The surface that the binder covered on its target, an NADH dehydrogenase from Actinomycetes, was largely helical, with aromatic and aliphatic side chains lying among arginines and bordered by loops. The binder was a helical miniprotein of 72 residues. All structures and outcomes described here were obtained by computational prediction and assessment of the interface, and none was measured.

Target sequence: MAGLGDTGIQVIAALARHRRLLDVVGISPKPGYLSGRHLGVRLARPTRWEENHRIAFHRFRRLDDVRTVHGRLVALDTRAREVEVRHADGSTARHGYDILVVCTGVRDGLGRTPSIQDDAEIDLAFDRARAAVIAAPSLAVVGGGPTALESAAQIAQACPGKRVDLYFPGERPLVHHHERVWDECRRELRRLGVGLHPGHRAEFTPGQTDRITAGPLRFRTGQAAVPADLVLYAVGGARPNTEWLPSSMLDDAGFVRVDPELRTPGHDGIWAVGDVAATDPLRTTARNRGAQLLVHNVLATVRGRRTRRYTPRTRRWGTVLHEIGTVMTVFTTTGRALHHTRASQVFQERFLLRRVVYGGVRPPHPGDSASS

Starting binder sequence: DDRIMKKVNEFIDILEKNGITRGQMDDEKLDEFEDIMSDLVEENEFDLDDGDDLMIVKIVYFYFMGLEYKLD

Here is the predicted structure of the unmutated complex.
């Protein structure tokens, strides 16, 4: 298992049940599961975010007999069937595989570094940015995707005195969602006092997506520069974490080429899933369906049984703004809104997420280190 | 939908046959219930991103918690 992020943690937890068939090893540059999702909740409500999005590996019941290697993948040798891992101390080791699952995700964006980190380094890398966002009288949020809208909504809700403005290109954000999704999100953002600025394409440099920067905010679409104390660039175009892979495995954009069954063509025993995989324009294997499909197909292959083909969705689904007040709204691909109350959120977090998706999560024990 | 209720009733029957009783959830019983439920979700290969599959699971879960579930 190469990568133990949002998709990788689901795959390894499911494969770990099959110890008579598979000896599973996980490789991650992080000391635990660290989600790349819900940046807005992480900024506005860090304790609420950490409950389900930052979990030490030893808390996962399914990982009790699974070795997790703390390091960064730096090379793949397909002839020797080995990966090379660099550790925090600068040492390297090679690990042999019969099956390799690539789910190293993407980089670029606040808190989404592929670097080797311990818990203190994770906290330090984010705490300065979060403190600046909370203290600033104004924030400009740039982007038209769920990350941008969630960030604007969550910060506006947590900080009622702060001026929050959202800037996006074209007539509407959420262009990969049903249009009714924007209709509901727009009402909520207006109710929270978020300024909405359609037709504004921000000008930025590559490094600015990884940090909070001071204003002014400039545009490529001809508007005058806008003063803001801080700017959050929550834009798309994240780069895949594939620099450790042979270029022959990659498409022109650097994503891992896969067939509809999630195998890497021409590379025996290698699979890819999630944001790293060139499955479809929306990267929809980064959702629960992708993990379920990969697990099915790996096990089917080991057992000599039939595999399944991936069928991509053409529209996004799920939550956009996250919890507003006591309600979490989740959208279908057809734009139908499901308003989950507190009781439904307990079901979703306690059972669906922690028990089913994560395979069982222990509470933190007094004296347990978050890093181990 | 007939599929939803058929699966709901099938799951309720399986759980009751495994000694899970509606509204009788101490910590040990809850853990046993959630283990069986998780196994049923995996064995039936439910799409966790599908609204109907999640509705089946949610109806069964709320039933055994002794709660009346309403979708809205």
């Amino acid at each position: 298992m190469a990568g133990l992020g949002d998709t990788g943690i689901q795959v390894i937890a499911a494969l770990a049940r099959h110890r008579r068939l598979l000896d599973v090893v996980g490789i991650s540059p992080k000391p635990g599961y660290l989600s790349g999702r819900h940046l807005g909740v992480r900024l506005a409500r860090p304790t609420r975010w950490e409950e389900n999005h930052r979990i030490a590996f030893h808390r996962f019941r399914r990982l009790d007999d699974v070795r997790t290697v703390h390091g960064r993948l730096v090379a793949l040798d397909t002839r020797a069937r080995e990966v090379e891992v660099r550790h925090a101390d600068g040492s390297t080791a090679r690990h042999g595989y019969d099956i390799l699952v690539v789910c190293t995700g993407v980089r670029d964006g606040l808190g989404r570094t592929p670097s080797i980190q311990d818990d203190a380094e994770i906290d330090l890398a984010f705490d300065r940015a979060r403190a600046a966002v909370i203290a600033a009288p104004s924030l400009a949020v740039v982007g038209g995707g769920p990350t941008a809208l969630e960030s604007a909504a969550q910060i506006a809700q947590a900080c009622p005195g702060k001026r929050v403005d959202l800037y996006f290109p074209g007539e509407r954000p959420l262009v990969h969602h049903h249009e009714r999704v924007w209709d509901e999100c727009r009402r909520e953002l207006r109710r929270l006092g978020v300024g909405l600025h359609p037709g504004h394409r921000a000008e930025f440099t590559p490094g600015q997506t990884d940090r909070i920067t001071a204003g002014p905010l400039r545009f490529r679409t001809g508007q005058a520069a806008v003063p803001a104390d801080l700017v959050l660039y929550a834009v798309g175009g994240a780069r895949p974490n594939t620099e450790w892979l042979p270029s022959s495995m990659l498409d022109d954009a650097g994503f891992v080429r896969v067939d509809p069954e999630l195998r890497t063509p021409g590379h025996d025993g290698i699979w890819a899933v999630g944001d790293v995989a060139a499955t479809d324009p929306l990267r929809t294997t980064a959702r629960n369906r992708g993990a379920q499909l990969l697990v099915h197909n790996v096990l089917a292959t080991v057992r000599g049984r039939r595999t399944r083909r991936y069928t991509p969705r053409t529209r996004r689904w799920g939550t956009v703004l996250h919890e507003i007040g006591t309600v979490m709204t989740v959208f279908t691909t057809t734009g139908r809104a499901l308003h989950h109350t507190r009781a439904s959120q307990v079901f979703q977090e306690r059972f669906l997420l922690r028990r089913v998706v994560y395979g069982g999560v222990r509470p933190p024990h007094p004296g347990d280190s978050a890093s181990s | 939908d007939d599929r939803i209720m058929k699966k709901v009733n099938e799951f309720i029957d399986i759980l009751e046959k495994n000694g899970i009783t509606r509204g009788q959830m101490d910590d040990e019983k809850l853990d046993e219930f959630e283990d069986i439920m998780s196994d049923l979700v995996e064995e039936n290969e439910f799409d966790l991103d599908d609204g109907d599959d999640l509705m089946i699971v949610k109806i069964v879960y709320f039933y055994f918690m002794g709660l009346e579930y309403k979708l809205d």

Each design introduced one replacement into the template, meaning the best binder up to that point, and was compared with it. The starting binder served as the first template.

## Design 1: I4V

With I4V, predicted binding was essentially unaffected. This position in the binder's first helix made no stable contact with the target as either isoleucine or valine, which probably explains why removing a methylene group mattered little. Binder E42 stopped packing against target R17 at no evident cost. The replacement was not carried forward.

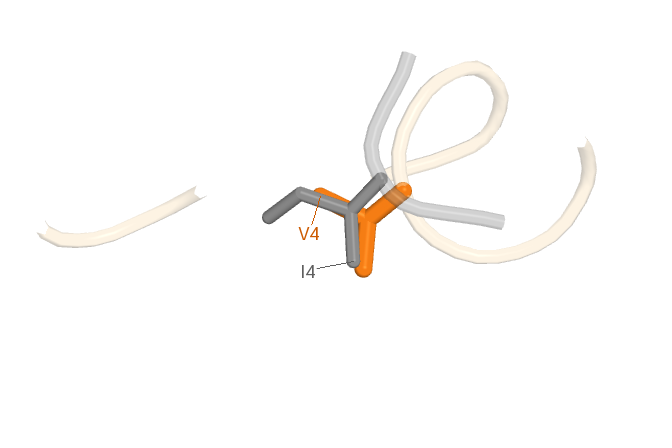
The I4V site, with no target residue near enough to draw; close-ups show the old side chain in gray, the new one in orange and target residues in blue. The close-ups each come from a single predicted structure, whose polar contacts are dashed; the discussion ignores those that don't recur across predictions.

## Design 2: D39H

Binding with D39H was predicted to worsen. In the second helix, D39 had formed a salt bridge with target R17, whereas histidine found no lasting partner. The backbone hydrogen bond between binder F46 and target Q292 also disappeared. A mostly neutral histidine is a poor substitute for a carboxylate beside arginine, so the lost charge pair was a plausible cause. The template was retained.

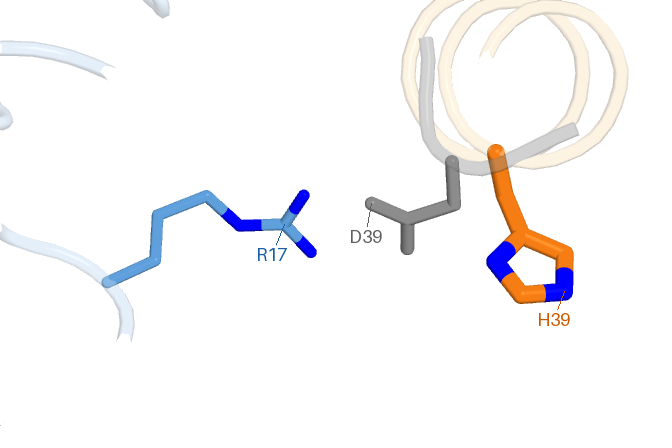
D39H, shown with target R17.

## Design 3: E45G

The binder with E45G was comparable to the template in predicted binding. Glycine removed this loop residue's hydrogen bond to target H296 and its salt bridge with target R308, while binder L54 gained packing against target F347. Either those polar contacts contributed little, as is common for exposed ones, or the new packing offset their loss. The template kept E45.

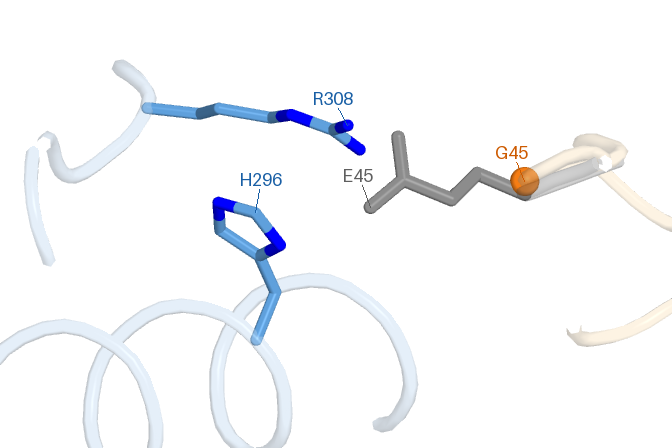
E45G, shown with target H296 and R308.

## Design 4: E34D

Relative to the template, E34D was predicted to be highly detrimental to binding. From the second helix, E34 had formed a salt bridge with target R350 and rested against target F351 and R355. With aspartate, the binder could not be placed reliably on the target, so no new contacts could be assigned. Aspartate keeps the charge but is one methylene shorter, suggesting that reach or packing mattered here and that charge alone was insufficient. The replacement was discarded.

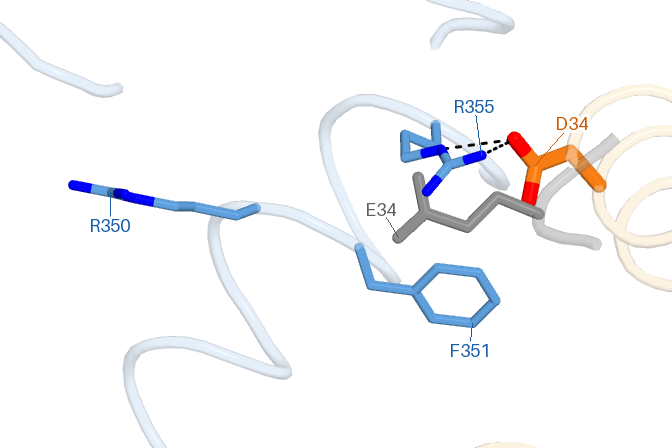
E34D, shown with target R350, F351 and R355.

## Design 5: E34R

Once E34R was in place, the binder was expected to hold the target far more loosely. Again, no dependable binding arrangement emerged. Arginine has ample length, but it would bring a positive charge close to target R350 and R355, where glutamate had been complementary. Repulsion was therefore a reasonable inference, and the template was left unchanged.

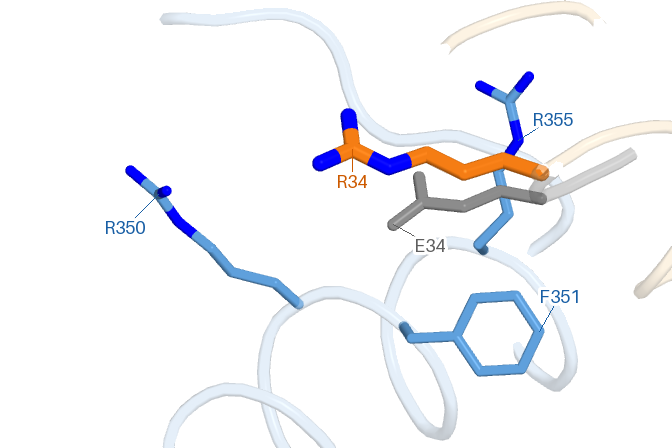
E34R, shown with target R350, F351 and R355.

## Design 6: Y61F

In the case of Y61F, predicted binding suffered severely. Y61, in the third helix, had lain against target F347 and F351, and the variant's position on the target was uncertain. Phenylalanine preserves the aromatic ring, so those packing contacts did not explain the loss. The result implied some role for the hydroxyl group, and tyrosine was kept.

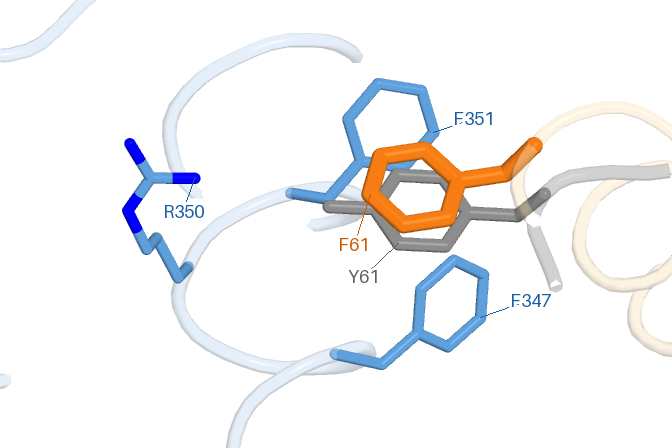
Y61F, shown with target F347, R350 and F351.

## Design 7: L71E

Binding with L71E was predicted to improve. Leucine, in the loop at the binder's C terminus, had made no persistent contact with the target, while glutamate formed a salt bridge with target R336. Binder D49 also gained packing against target N288. The benefit probably came from giving an unengaged position a charge suited to this arginine-rich surface. The L71E design became the template.

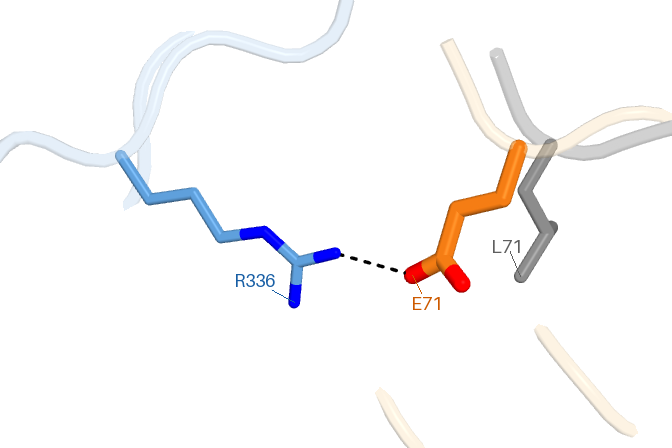
L71E, shown with target R336.

## Design 8: D49E

The binder with D49E was computed to bind more weakly than the template. In the loop between the second and third helices, D49 had hydrogen-bonded to the backbone of target N288 and R289, packed against both and against W317, and made a backbone hydrogen bond with R313. Glutamate only grazed these target residues and R287.

Nearby, binder E45 lost its hydrogen bond to target H296, and binder L48 lost its packing against target N288 and its backbone hydrogen bond with Q292. New contacts from binder D72 to target H340 and S344 did not make up the difference. The longer side chain apparently fitted poorly into a network spaced for aspartate, and D49 was retained.

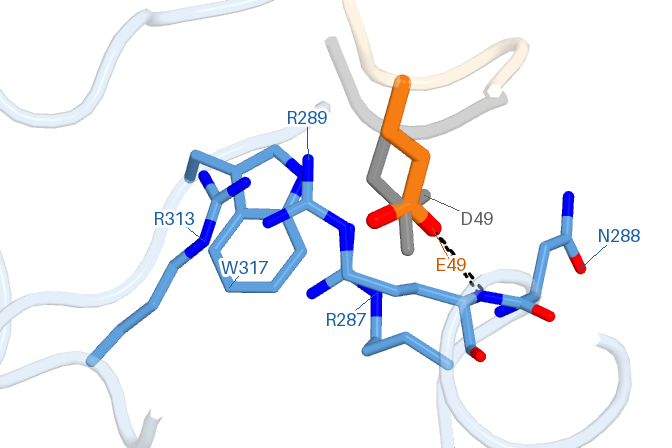
D49E, shown with target R287, N288, R289, R313 and W317.

## Design 9: E34Y

Compared with the template, E34Y was expected to be strongly detrimental to binding. Tyrosine still lay against target F351 and R355, but it gave up the salt bridges that E34 made in this template with target R350 and R355. Binder L30 also lost contact with R350, although binder V41 gained packing against target V356. The ring seemed to add too little to repay the lost charge pairs, and the replacement was dropped.

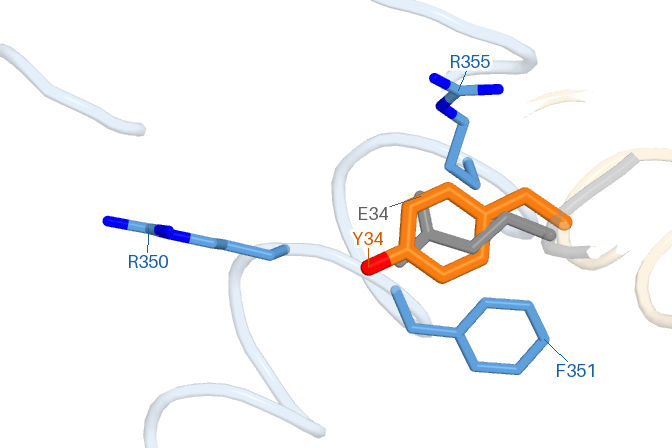
E34Y, shown with target R350, F351 and R355.

## Design 10: E34F

Once E34F was introduced, the binder was predicted to bind more tightly. Phenylalanine also gave up the salt bridges of E34, but the binder shifted, and the ring settled against target V346, F347, R350, F351 and R355. Binder D27 and D31 now formed salt bridges with R350, and D27 added a backbone hydrogen bond to it. Binder D39 lost its pairing with target R17, and binder E45 its polar contacts with target H296 and R308.

Broader hydrophobic packing, with other acids taking over at R350, probably outweighed those losses. Tyrosine may have been unable to do the same because its hydroxyl would be crowded or costly to bury in this arrangement. The E34F/L71E design became the template.

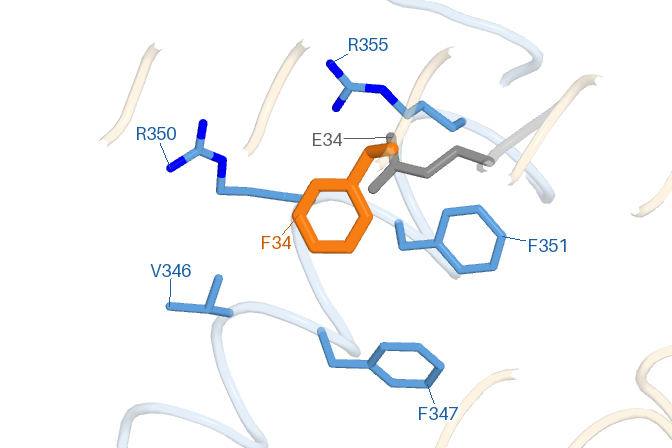
E34F, shown with target V346, F347, R350, F351 and R355.

## Design 11: K58M

With K58M, modelled binding suffered greatly. Both lysine and methionine packed against target F347 from the third helix. The binder shifted again, bringing its L48 against target L352 and restoring the salt bridge between its E71 and target R336, which the template now lacked. These contacts did not account for so large a decline. The template kept K58.

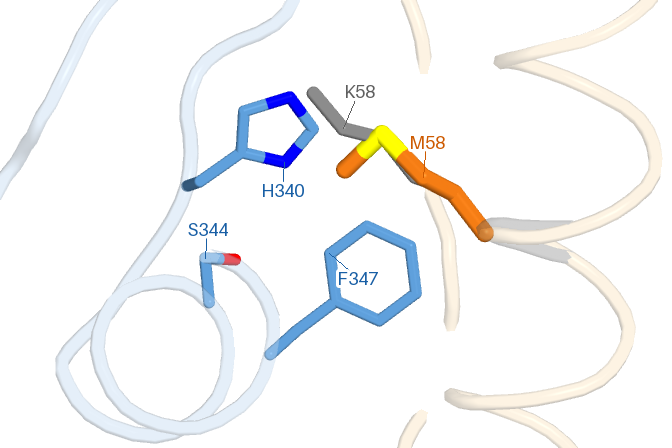
K58M, with the old binder superimposed on the new pose and target H340, S344 and F347 drawn.

## Design 12: F62I

Binding with F62I was computed to worsen. In the template, F62 of the third helix only brushed target A343 and S344, and isoleucine made no sustained contact. So small a change in contacts offered little explanation, although the ring may have supported neighbouring binder side chains. The replacement was not kept.

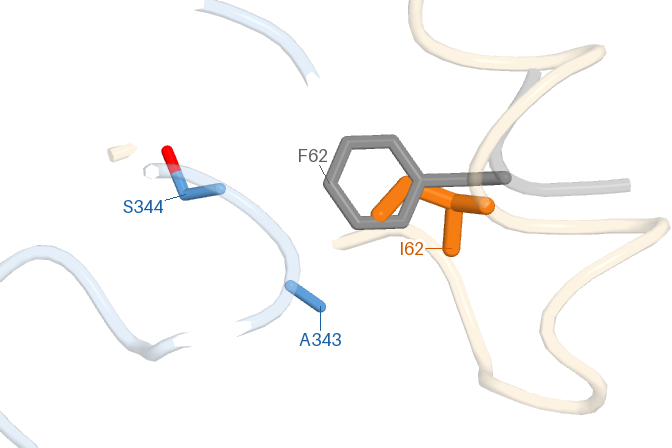
F62I, shown with target A343 and S344.

## Design 13: F62V

The binder with F62V was weaker than the template in predicted binding. Valine likewise lost the marginal contact with target A343 and S344. Valine and isoleucine are both smaller than phenylalanine and branched at the beta carbon, so poorer local packing or a less favorable helix could explain both results. F62 was retained.

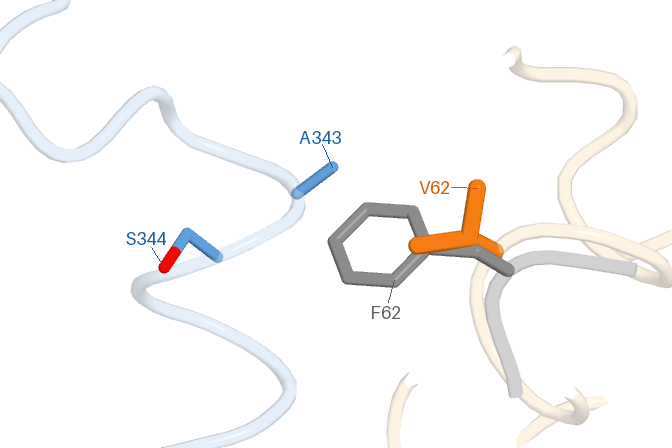
F62V, shown with target A343 and S344.

## The resulting interface

The best design overall was E34F/L71E, which was predicted to bind far better than the starting binder and had a confidently modelled interface.

Final binder sequence: DDRIMKKVNEFIDILEKNGITRGQMDDEKLDEFFDIMSDLVEENEFDLDDGDDLMIVKIVYFYFMGLEYKED

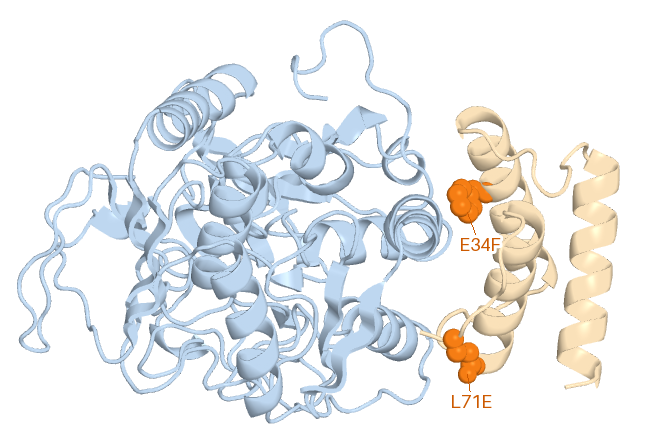
The final complex, with the target in pale blue, the binder in pale orange and the side chains changed by E34F/L71E as orange spheres.

The predictions favored a hydrophobic center over target F347 and F351, extending to V346, L352 and V356. Binder F34, M37, L48, L54, V57, K58 and Y61 supplied this packing. Phenylalanine was preferred at position 34, where aspartate, arginine and tyrosine all fared far worse than the original glutamate. Tyrosine was preferred at position 61, and in the final model it hydrogen-bonded to the backbone of target A343, a possible role for its hydroxyl.

Around this center, the predictions favored acidic binder side chains facing target arginines: D27, D31 and D35 at R350 and R355, E42 at R17, and the short D49 at R289. Acids were also favored at binder positions 39 and 71 when tested, although neither salt bridge persisted in the final model, while positions 4 and 45 tolerated the replacements tried. The predictions argued against methionine at position 58, against smaller branched residues at 62, and against assuming that conservative replacements such as D49E or Y61F are harmless on this surface.